# Substitutions in a two-helix minibinder against uS7c

The site on small ribosomal subunit protein uS7c posed a mixed chemical problem. One helix displayed methionine and phenylalanine side chains alongside lysines, arginines and glutamates, with more basic residues nearby. A binder had to cover nonpolar surface without stripping water from charges it could not pair.

Target sequence: MSRRGTAKKKTAKYDPLCRSRLVNMLVNRMMKHGKKSLAYQIFYRAGIDIKQKTEKNPISVLRRAIIRVTPKVVVKTRRKKGKKGKTYKVPIEIKLPQGILLAIRWLLGASRKRSGTNMASQLSSELIDAASKKRGKAIRKKEETHRMAEASRTFAHFR

Starting binder sequence: MPSEKAKNLIDELFALFAKYQELDKEDDSMTEEEHDKHQEEMSKVVRRMLKVAKELKKEMAKQ

Predicted complex (target, then binder):
Amino acid sequence: MSRRGTAKKKTAKYDPLCRSRLVNMLVNRMMKHGKKSLAYQIFYRAGIDIKQKTEKNPISVLRRAIIRVTPKVVVKTRRKKGKKGKTYKVPIEIKLPQGILLAIRWLLGASRKRSGTNMASQLSSELIDAASKKRGKAIRKKEETHRMAEASRTFAHFR
Amino acid sequence: MPSEKAKNLIDELFALFAKYQELDKEDDSMTEEEHDKHQEEMSKVVRRMLKVAKELKKEMAKQ
Repeated sequence: MSRRGTAKKKTAKYDPLCRSRLVNMLVNRMMKHGKKSLAYQIFYRAGIDIKQKTEKNPISVLRRAIIRVTPKVVVKTRRKKGKKGKTYKVPIEIKLPQGILLAIRWLLGASRKRSGTNMASQLSSELIDAASKKRGKAIRKKEETHRMAEASRTFAHFR
Repeated sequence: MPSEKAKNLIDELFALFAKYQELDKEDDSMTEEEHDKHQEEMSKVVRRMLKVAKELKKEMAKQ
């Protein structure tokens, strides 16, 4: 009997879509209470469209889009100490893990707002634009958040 | 003590943040065109916030 005693071992290198941390994070956010396999299919089909349109690796496009959309600061509402009904706005620096989660949320939200026949094509279009010079809808959200953070710095002087 | 102009700019900046918070709501029934118009309105508010904040900074720097 010539069968080996071991199962085929995969290399420690990257698997395509299923092993990317960013793909897993995107899929987990996309599915909410749905099935994970459906969310993977949506990204897989978006990836085919990305490859056809840009001739680039869809995971690289996703990574580029996330990097460009990831905020460094956000604005939080704080209450004045001891005062009811008094609030103010402060800029808060965002750590990278939380920033990536916001970027994914904004990319998915922007995708859902696009016109299109299905989520895969809408996601493909948003990721391509966010990764390129065209500035997708999610990048606009990030840029506005940064502008609001800059404006909110004046509240630190007038609480 | 801030000047009267500075106080008015502070009040406007608070109002602009409150307006943005009210506008920043999800509406899944909107078309893409309606979302785009809504987003442009929000963008106008943010641009005004930055302008008012810059003017306030200049006003506070006067003697």

All structures and binding effects were computed, not measured. Each design was built on, and compared with, the best so far, called the template. Substitutions always refer to the binder.

## 1. Glu32Trp

Glu32, in the binder's second helix, lay against target Arg114, hydrogen-bonded to Ser115 and formed a salt bridge with Lys137. Benchmarked against the template, the variant ranked lower for predicted binding. No reliable pose emerged, but tryptophan presumably could not replace a carboxylate in these basic surroundings.

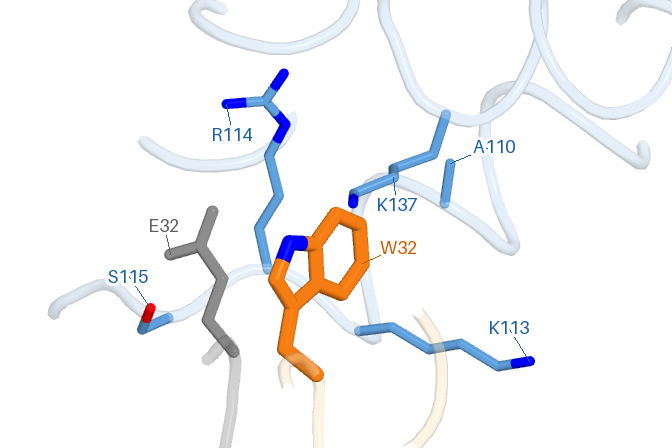
Glu32Trp, with the old side chain in gray, the new in orange, and target residues including Arg114, Ser115 and Lys137 in blue. Here and below, any dashes link polar atoms that lie close in one sampled model; only those that persist from model to model count as bonds in the text.

## 2. His35Arg

His35, one turn further along, rested against target Lys113. The variant was predicted to lose affinity. Its placement was uncertain, though a full positive charge beside a lysine may have been repulsive.

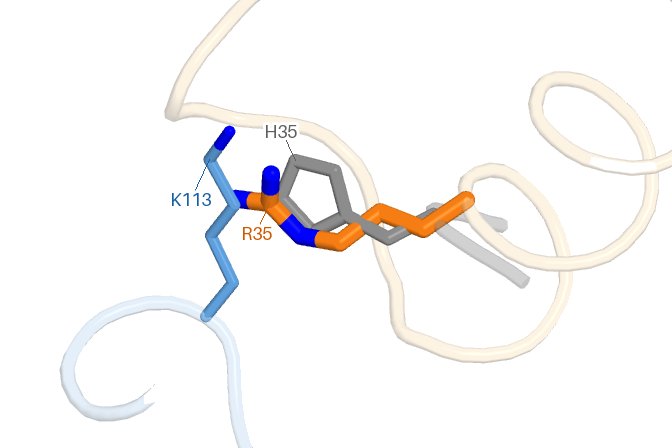
His35Arg beside target Lys113.

## 3. Leu56Met

Leu56, late in the second helix, touched target Phe158. The computed verdict was an equivalent binder, and the template stayed. Methionine's contacts could not be assigned with confidence; exchanging similarly sized nonpolar side chains plausibly changed little.

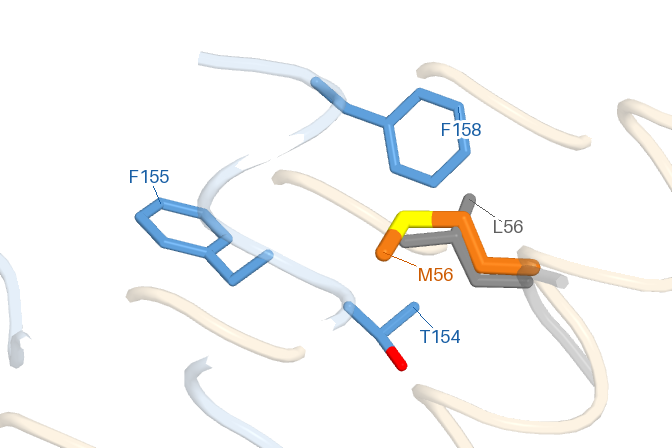
Leu56Met with target Thr154, Phe155 and Phe158.

## 4. Phe17Leu/Asp24Phe

In the first helix, Phe17 sat among target Lys89, Met148, Ala151, Ser152 and Phe155, while Asp24 paired with target Lys141. The variant was modelled to bind less strongly than the template. It gave no dependable pose. Either the smaller side chain at 17 or the missing charge at 24 could have been responsible.

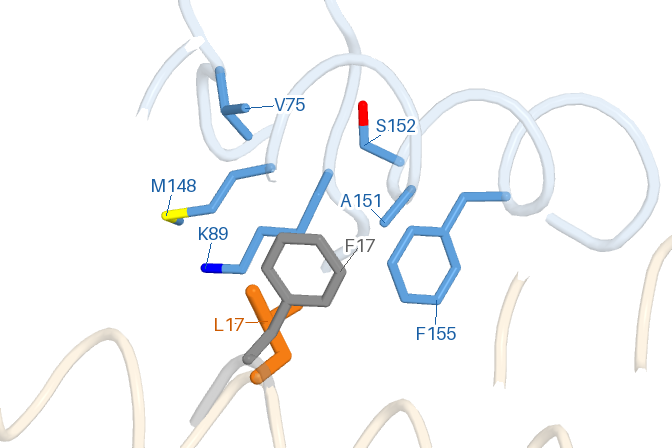
Phe17Leu laid onto the template's pose, near target Lys89, Met148 and Phe155.

## 5. Tyr20Ala/Gln39Glu

Tyr20 in the first helix contacted target Met148, and Gln39 in the second hydrogen-bonded to target Glu144. With both substitutions, affinity was expected to fall. The bound arrangement was unresolved. Removing a ring and placing an acid near Glu144 were both plausible costs, which this design could not separate.

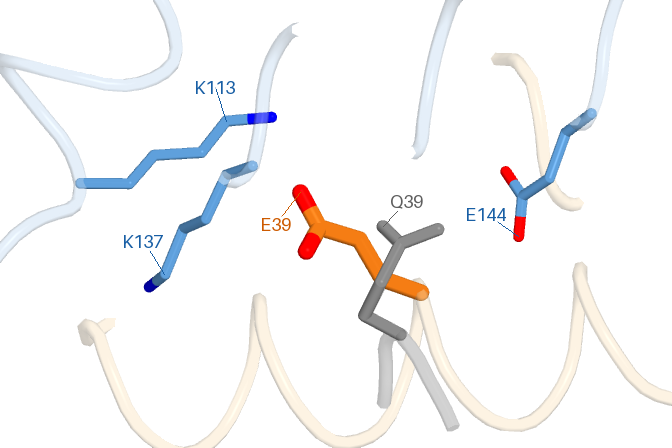
Gln39Glu with target Lys113, Lys137 and Glu144.

## 6. Phe17Glu

This substitution put an acid in place of the ring lying on target Met148, Phe155 and their neighbours. Against the template, the variant ranked about equally for predicted binding and was not kept. Glu17 formed a salt bridge with target Arg159, while binder Asp24 and Gln39 lost their links to target Lys141 and Glu144. The new ion pair may have offset the losses.

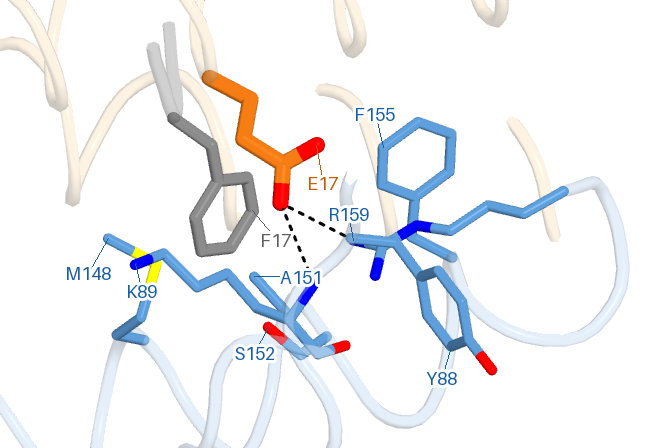
Phe17Glu with target Met148, Phe155 and Arg159.

## 7. Met30Val

Met30, in the loop between the binder's helices, had no persistent contact with the target. The variant was predicted to gain a great deal of affinity and became the template.

Val30 made no lasting contact either. Elsewhere, binder Phe14 reached target Tyr88 and Tyr20 hydrogen-bonded to target Glu144, while Phe17 left target Ala151 and Gln39 lost its bond to Glu144. Direct contacts at position 30 did not explain the gain; a β-branched residue may have restricted the loop and adjusted how the helices sat.

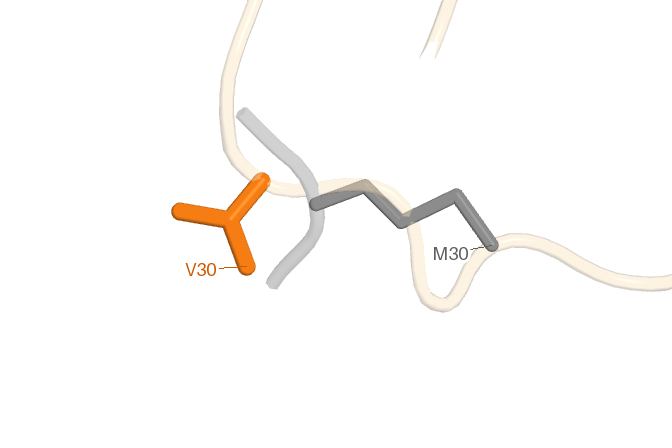
Met30Val, with no target residue close enough to be drawn.

## 8. Tyr20Val

Tyr20 now both touched target Met148 and hydrogen-bonded to Glu144. Assessed against the target, the variant was predicted to bind far less strongly than the template.

Val20 still reached Met148 but had no hydroxyl for Glu144. Binder Ile10 and Phe17 lost target Phe158 and Val75, respectively, Phe14 traded target Tyr88 for Lys86, and Gln39 bonded to the backbone of target Lys137. Tyrosine's length and polar tip probably helped seat the first helix.

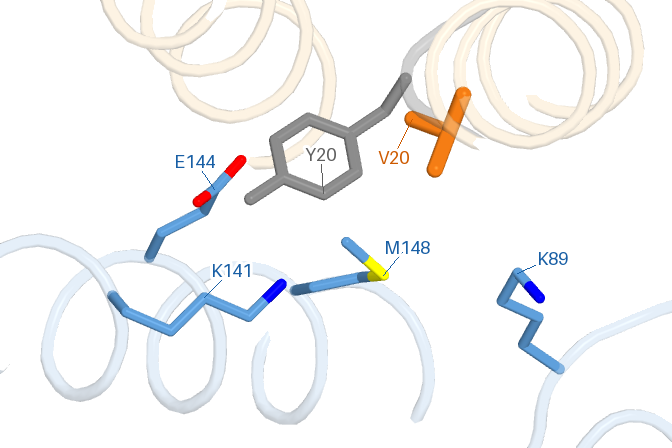
Tyr20Val with target Glu144 and Met148.

## 9. Phe17Leu/Glu32Arg

Phe17 lay against target Val75, Lys89, Met148, Ser152 and Phe155, and Glu32 engaged target Ser115 and Lys137. With this pair in the binder, affinity was expected to fall steeply. No trustworthy pose was obtained. Charge reversal beside Lys137 was a likely cost, although leucine's share remained unknown.

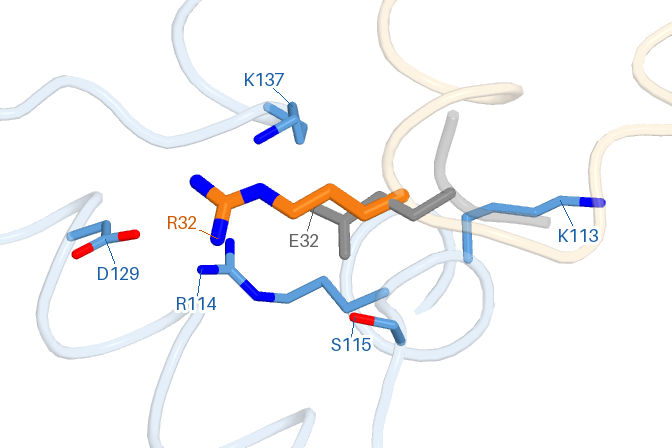
Glu32Arg with target Arg114, Ser115 and Lys137.

## 10. Ile10Trp/Ser29Asp

Ile10 in the first helix touched target Phe158, and Ser29 in the loop hydrogen-bonded to target Lys113. Benchmarked against the template, the variant ranked far lower for computed binding. It could not be placed reliably. Tryptophan may have crowded Phe158, or aspartate may have disturbed the loop despite complementing the lysine's charge.

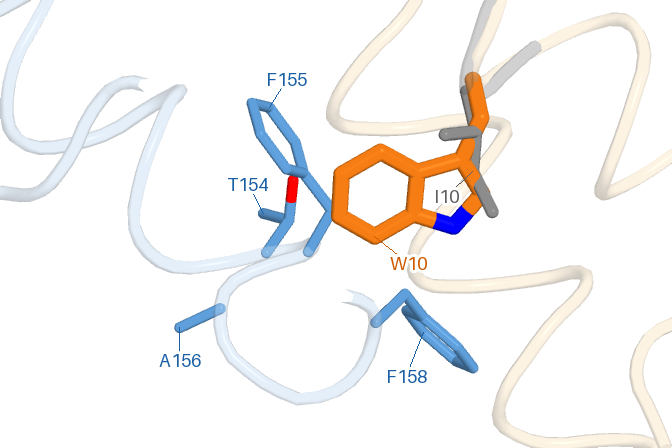
Ile10Trp laid onto the template's pose, near target Phe155 and Phe158.

## 11. Asp24Lys/Glu32Pro

Asp24 and Glu32 formed salt bridges with target Lys141 and Lys137, respectively. The variant was predicted to suffer a large loss of affinity. Its pose was uncertain, but both acids were gone. Lysine could also have repelled Lys141, and proline could have altered the start of the second helix.

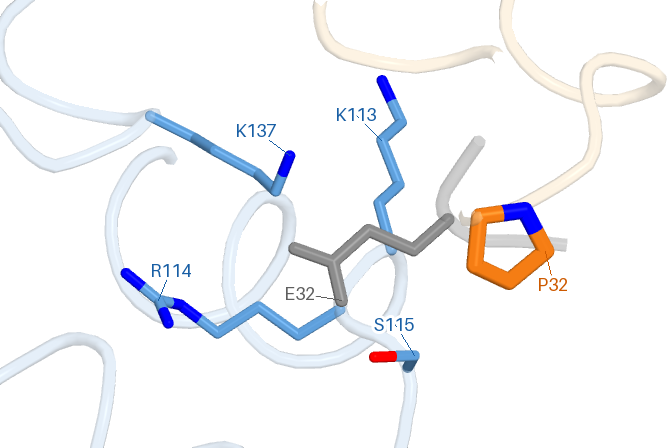
Glu32Pro with target Arg114, Ser115 and Lys137.

## 12. Gln21Leu

Gln21, in the first helix, only grazed target Lys89. The computed verdict was a severely impaired binder. No convincing pose emerged, and so slight a contact did not explain the size of the loss. A polar amide may have suited the lysine's surroundings better than leucine.

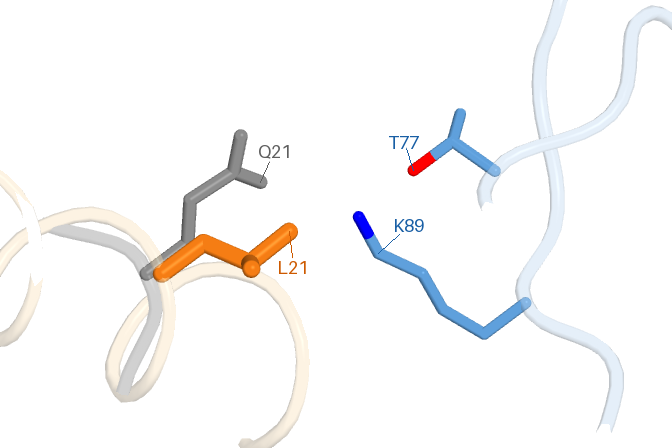
Gln21Leu laid onto the template's pose, near target Thr77 and Lys89.

## 13. Tyr20Glu/Leu56Lys

Tyr20 spanned target Glu144 and Met148, while Leu56 just brushed target Thr154. The variant was modelled to bind much less strongly than the template.

The binder adopted a different pose. Glu20 paired with target Lys72 and Lys142, while Lys56 paired with target Glu93 and hydrogen-bonded to the backbone of Ala156. These new salt bridges apparently did not compensate for leaving the original arrangement.

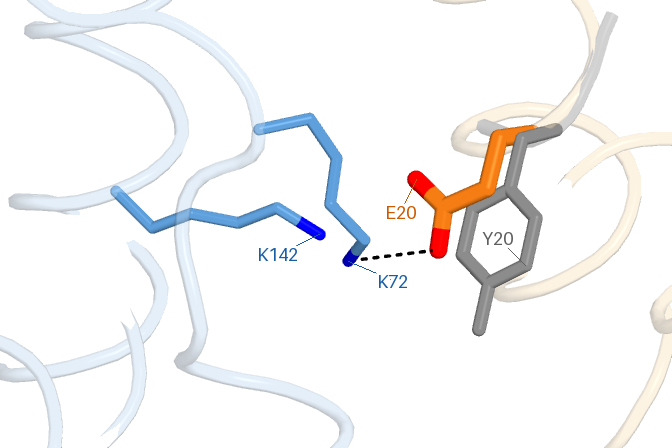
Tyr20Glu with target Lys72 and Lys142, the old binder laid onto the new pose.

## 14. Val46Ser

Val46, midway along the second helix, nestled against target Glu144, Arg147 and Met148. With serine there, affinity was expected to rise, and the substitution joined Met30Val in the template.

Ser46 stayed against Glu144 and Arg147 and hydrogen-bonded to the latter. Binder Tyr20 gained packing against Glu144, and Ser43 gained a backbone hydrogen bond with it. However, binder Arg47 approached the like charge of Arg147, and Phe17 and Leu50 lost contact with target Val75 and Arg147, respectively. A small hydroxyl probably suited this charged patch better than valine's methyl groups.

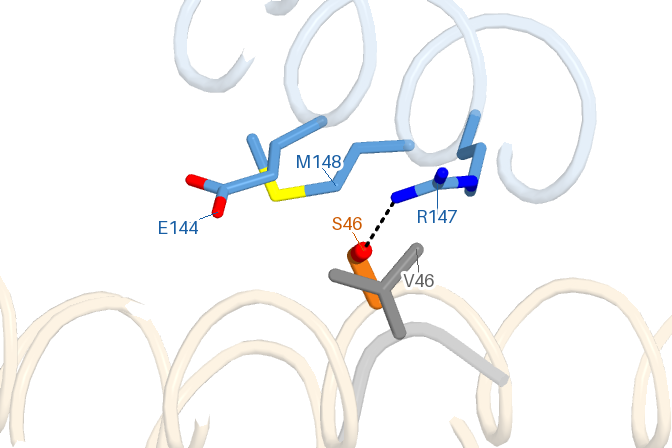
Val46Ser with target Glu144, Arg147 and Met148.

## 15. Met49Trp/Leu50Arg

These second-helix neighbours touched target Met148 and Glu150, respectively. Compared with the template, the variant ranked far lower for predicted binding. Its contacts were undetermined. Tryptophan may have been too bulky, and arginine, though able in principle to pair with Glu150, may have been repelled by target Arg147.

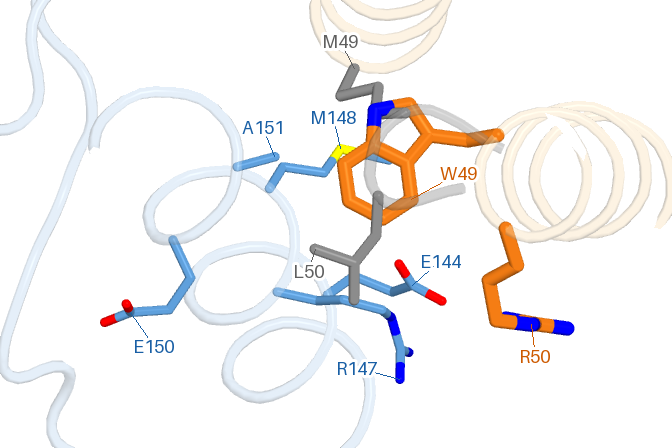
Met49Trp/Leu50Arg with target Arg147, Met148 and Glu150.

## 16. Glu32Ser

Glu32 still lay against target Arg114, hydrogen-bonded to the side chain and backbone of Ser115, and paired with Lys137. The variant was predicted to lose affinity sharply. Ser32 merely touched Ser115, and binder Ser46 no longer packed against target Arg147. Since both small serine and large tryptophan fared worse here, the position likely needed glutamate's charge and reach.

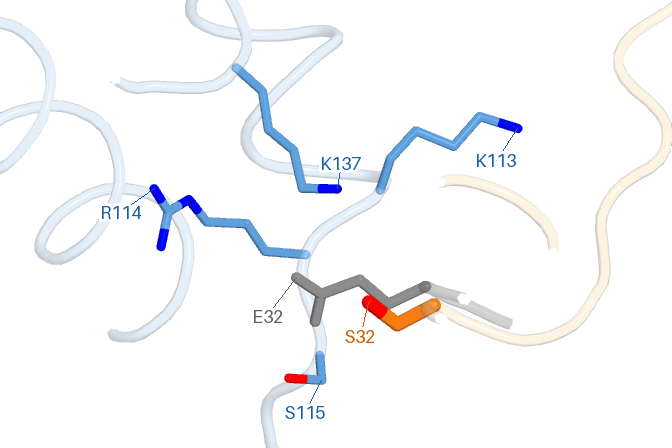
Glu32Ser with target Arg114, Ser115 and Lys137.

## 17. Phe14Glu/Met49Ala

Phe14 in the first helix leaned on target Phe155, and Met49 in the second on target Met148. The computed verdict was an improved binder, and both substitutions entered the template.

Glu14 and Ala49 kept those same partners. Binder Phe17 regained target Val75 and Ala151, and His35 reached target Lys137, while Ser43 lost its backbone bond with target Glu144. Reduced bulk may have let the helices settle closer to the target, but neither substitution could be credited alone.

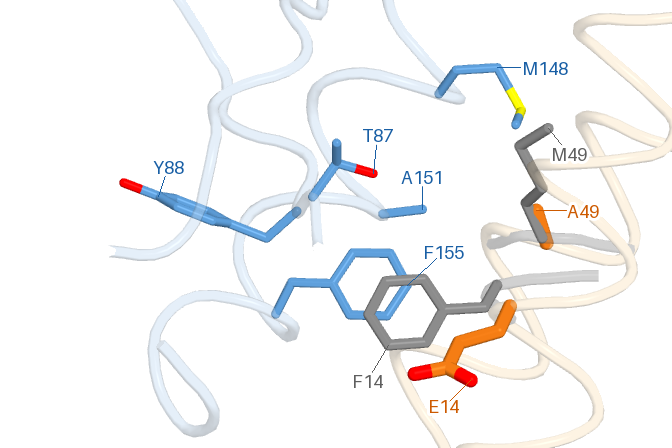
Phe14Glu/Met49Ala with target Tyr88, Met148 and Phe155.

## 18. His35Tyr

His35 now lay against target Lys113 and Lys137. The variant was modelled to bind about as strongly as the template, which was retained.

Tyr35 touched both lysines. Binder Ser29 and Ser43 gained backbone hydrogen bonds with target Lys113 and Glu144, while Ser43 lost its packing on Glu144 and Gln39 lost target Lys137 and Arg140. An uncharged ring seemed acceptable where arginine had been disfavored.

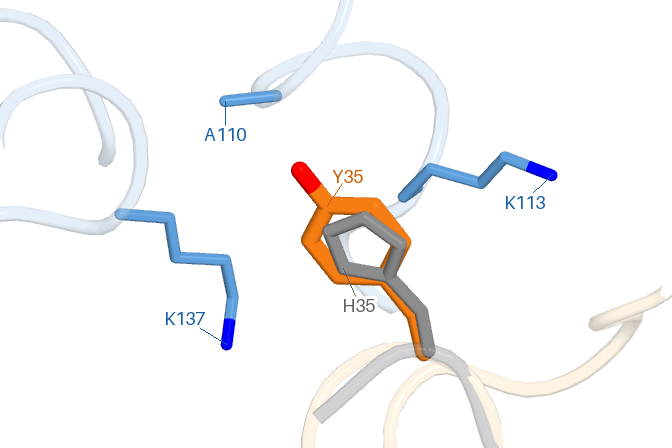
His35Tyr with target Ala110, Lys113 and Lys137.

## The final design and the target's preferences

The best design was number 17, carrying Phe14Glu/Met30Val/Val46Ser/Met49Ala. It ranked far above the start for predicted binding, and its interface was modelled with confidence.

Final binder sequence: MPSEKAKNLIDELEALFAKYQELDKEDDSVTEEEHDKHQEEMSKVSRRALKVAKELKKEMAKQ

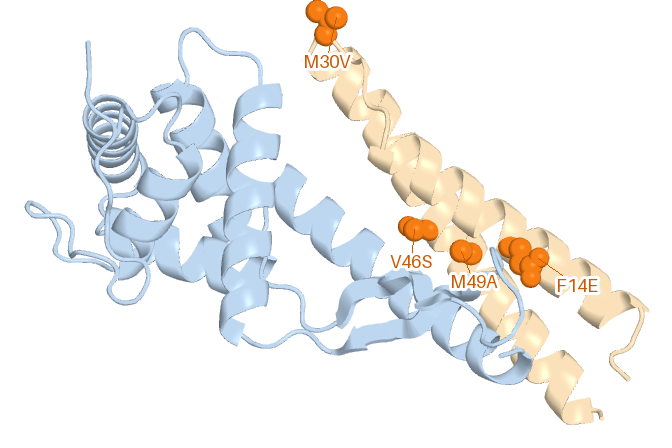
The final complex, with the target in pale blue, the binder in pale orange and side chains differing from the start as orange spheres.

The predictions favored acidic and polar side chains facing the target's basic residues. The clearest case was binder Glu32 against target Ser115 and Lys137. In the final model, binder Asp24, Asp27 and Asp36 also paired with target Lys141, Lys113 and Lys137, and Gln21 hydrogen-bonded to target Lys89. At the centre, hydroxyls were favored: Tyr20 for target Glu144 and Ser46 for target Arg147.

Binder Ile10, Leu13, Phe17, Ala53, Leu56 and Met60 covered the nonpolar face from target Met148 to Phe158, although glutamate at 17 and methionine at 56 were each tolerated in the starting design. The predictions also favored valine at loop position 30, despite its lack of steady contact, and Glu14 together with Ala49. Histidine and tyrosine served about equally at 35.

The changes to avoid, on these predictions, were removing the acid at 32, shortening Tyr20, and placing leucine at 21 or arginine at 35. Tryptophan at 10 or 49 and replacement of Asp24 also appeared unfavorable, but only on the evidence of paired substitutions.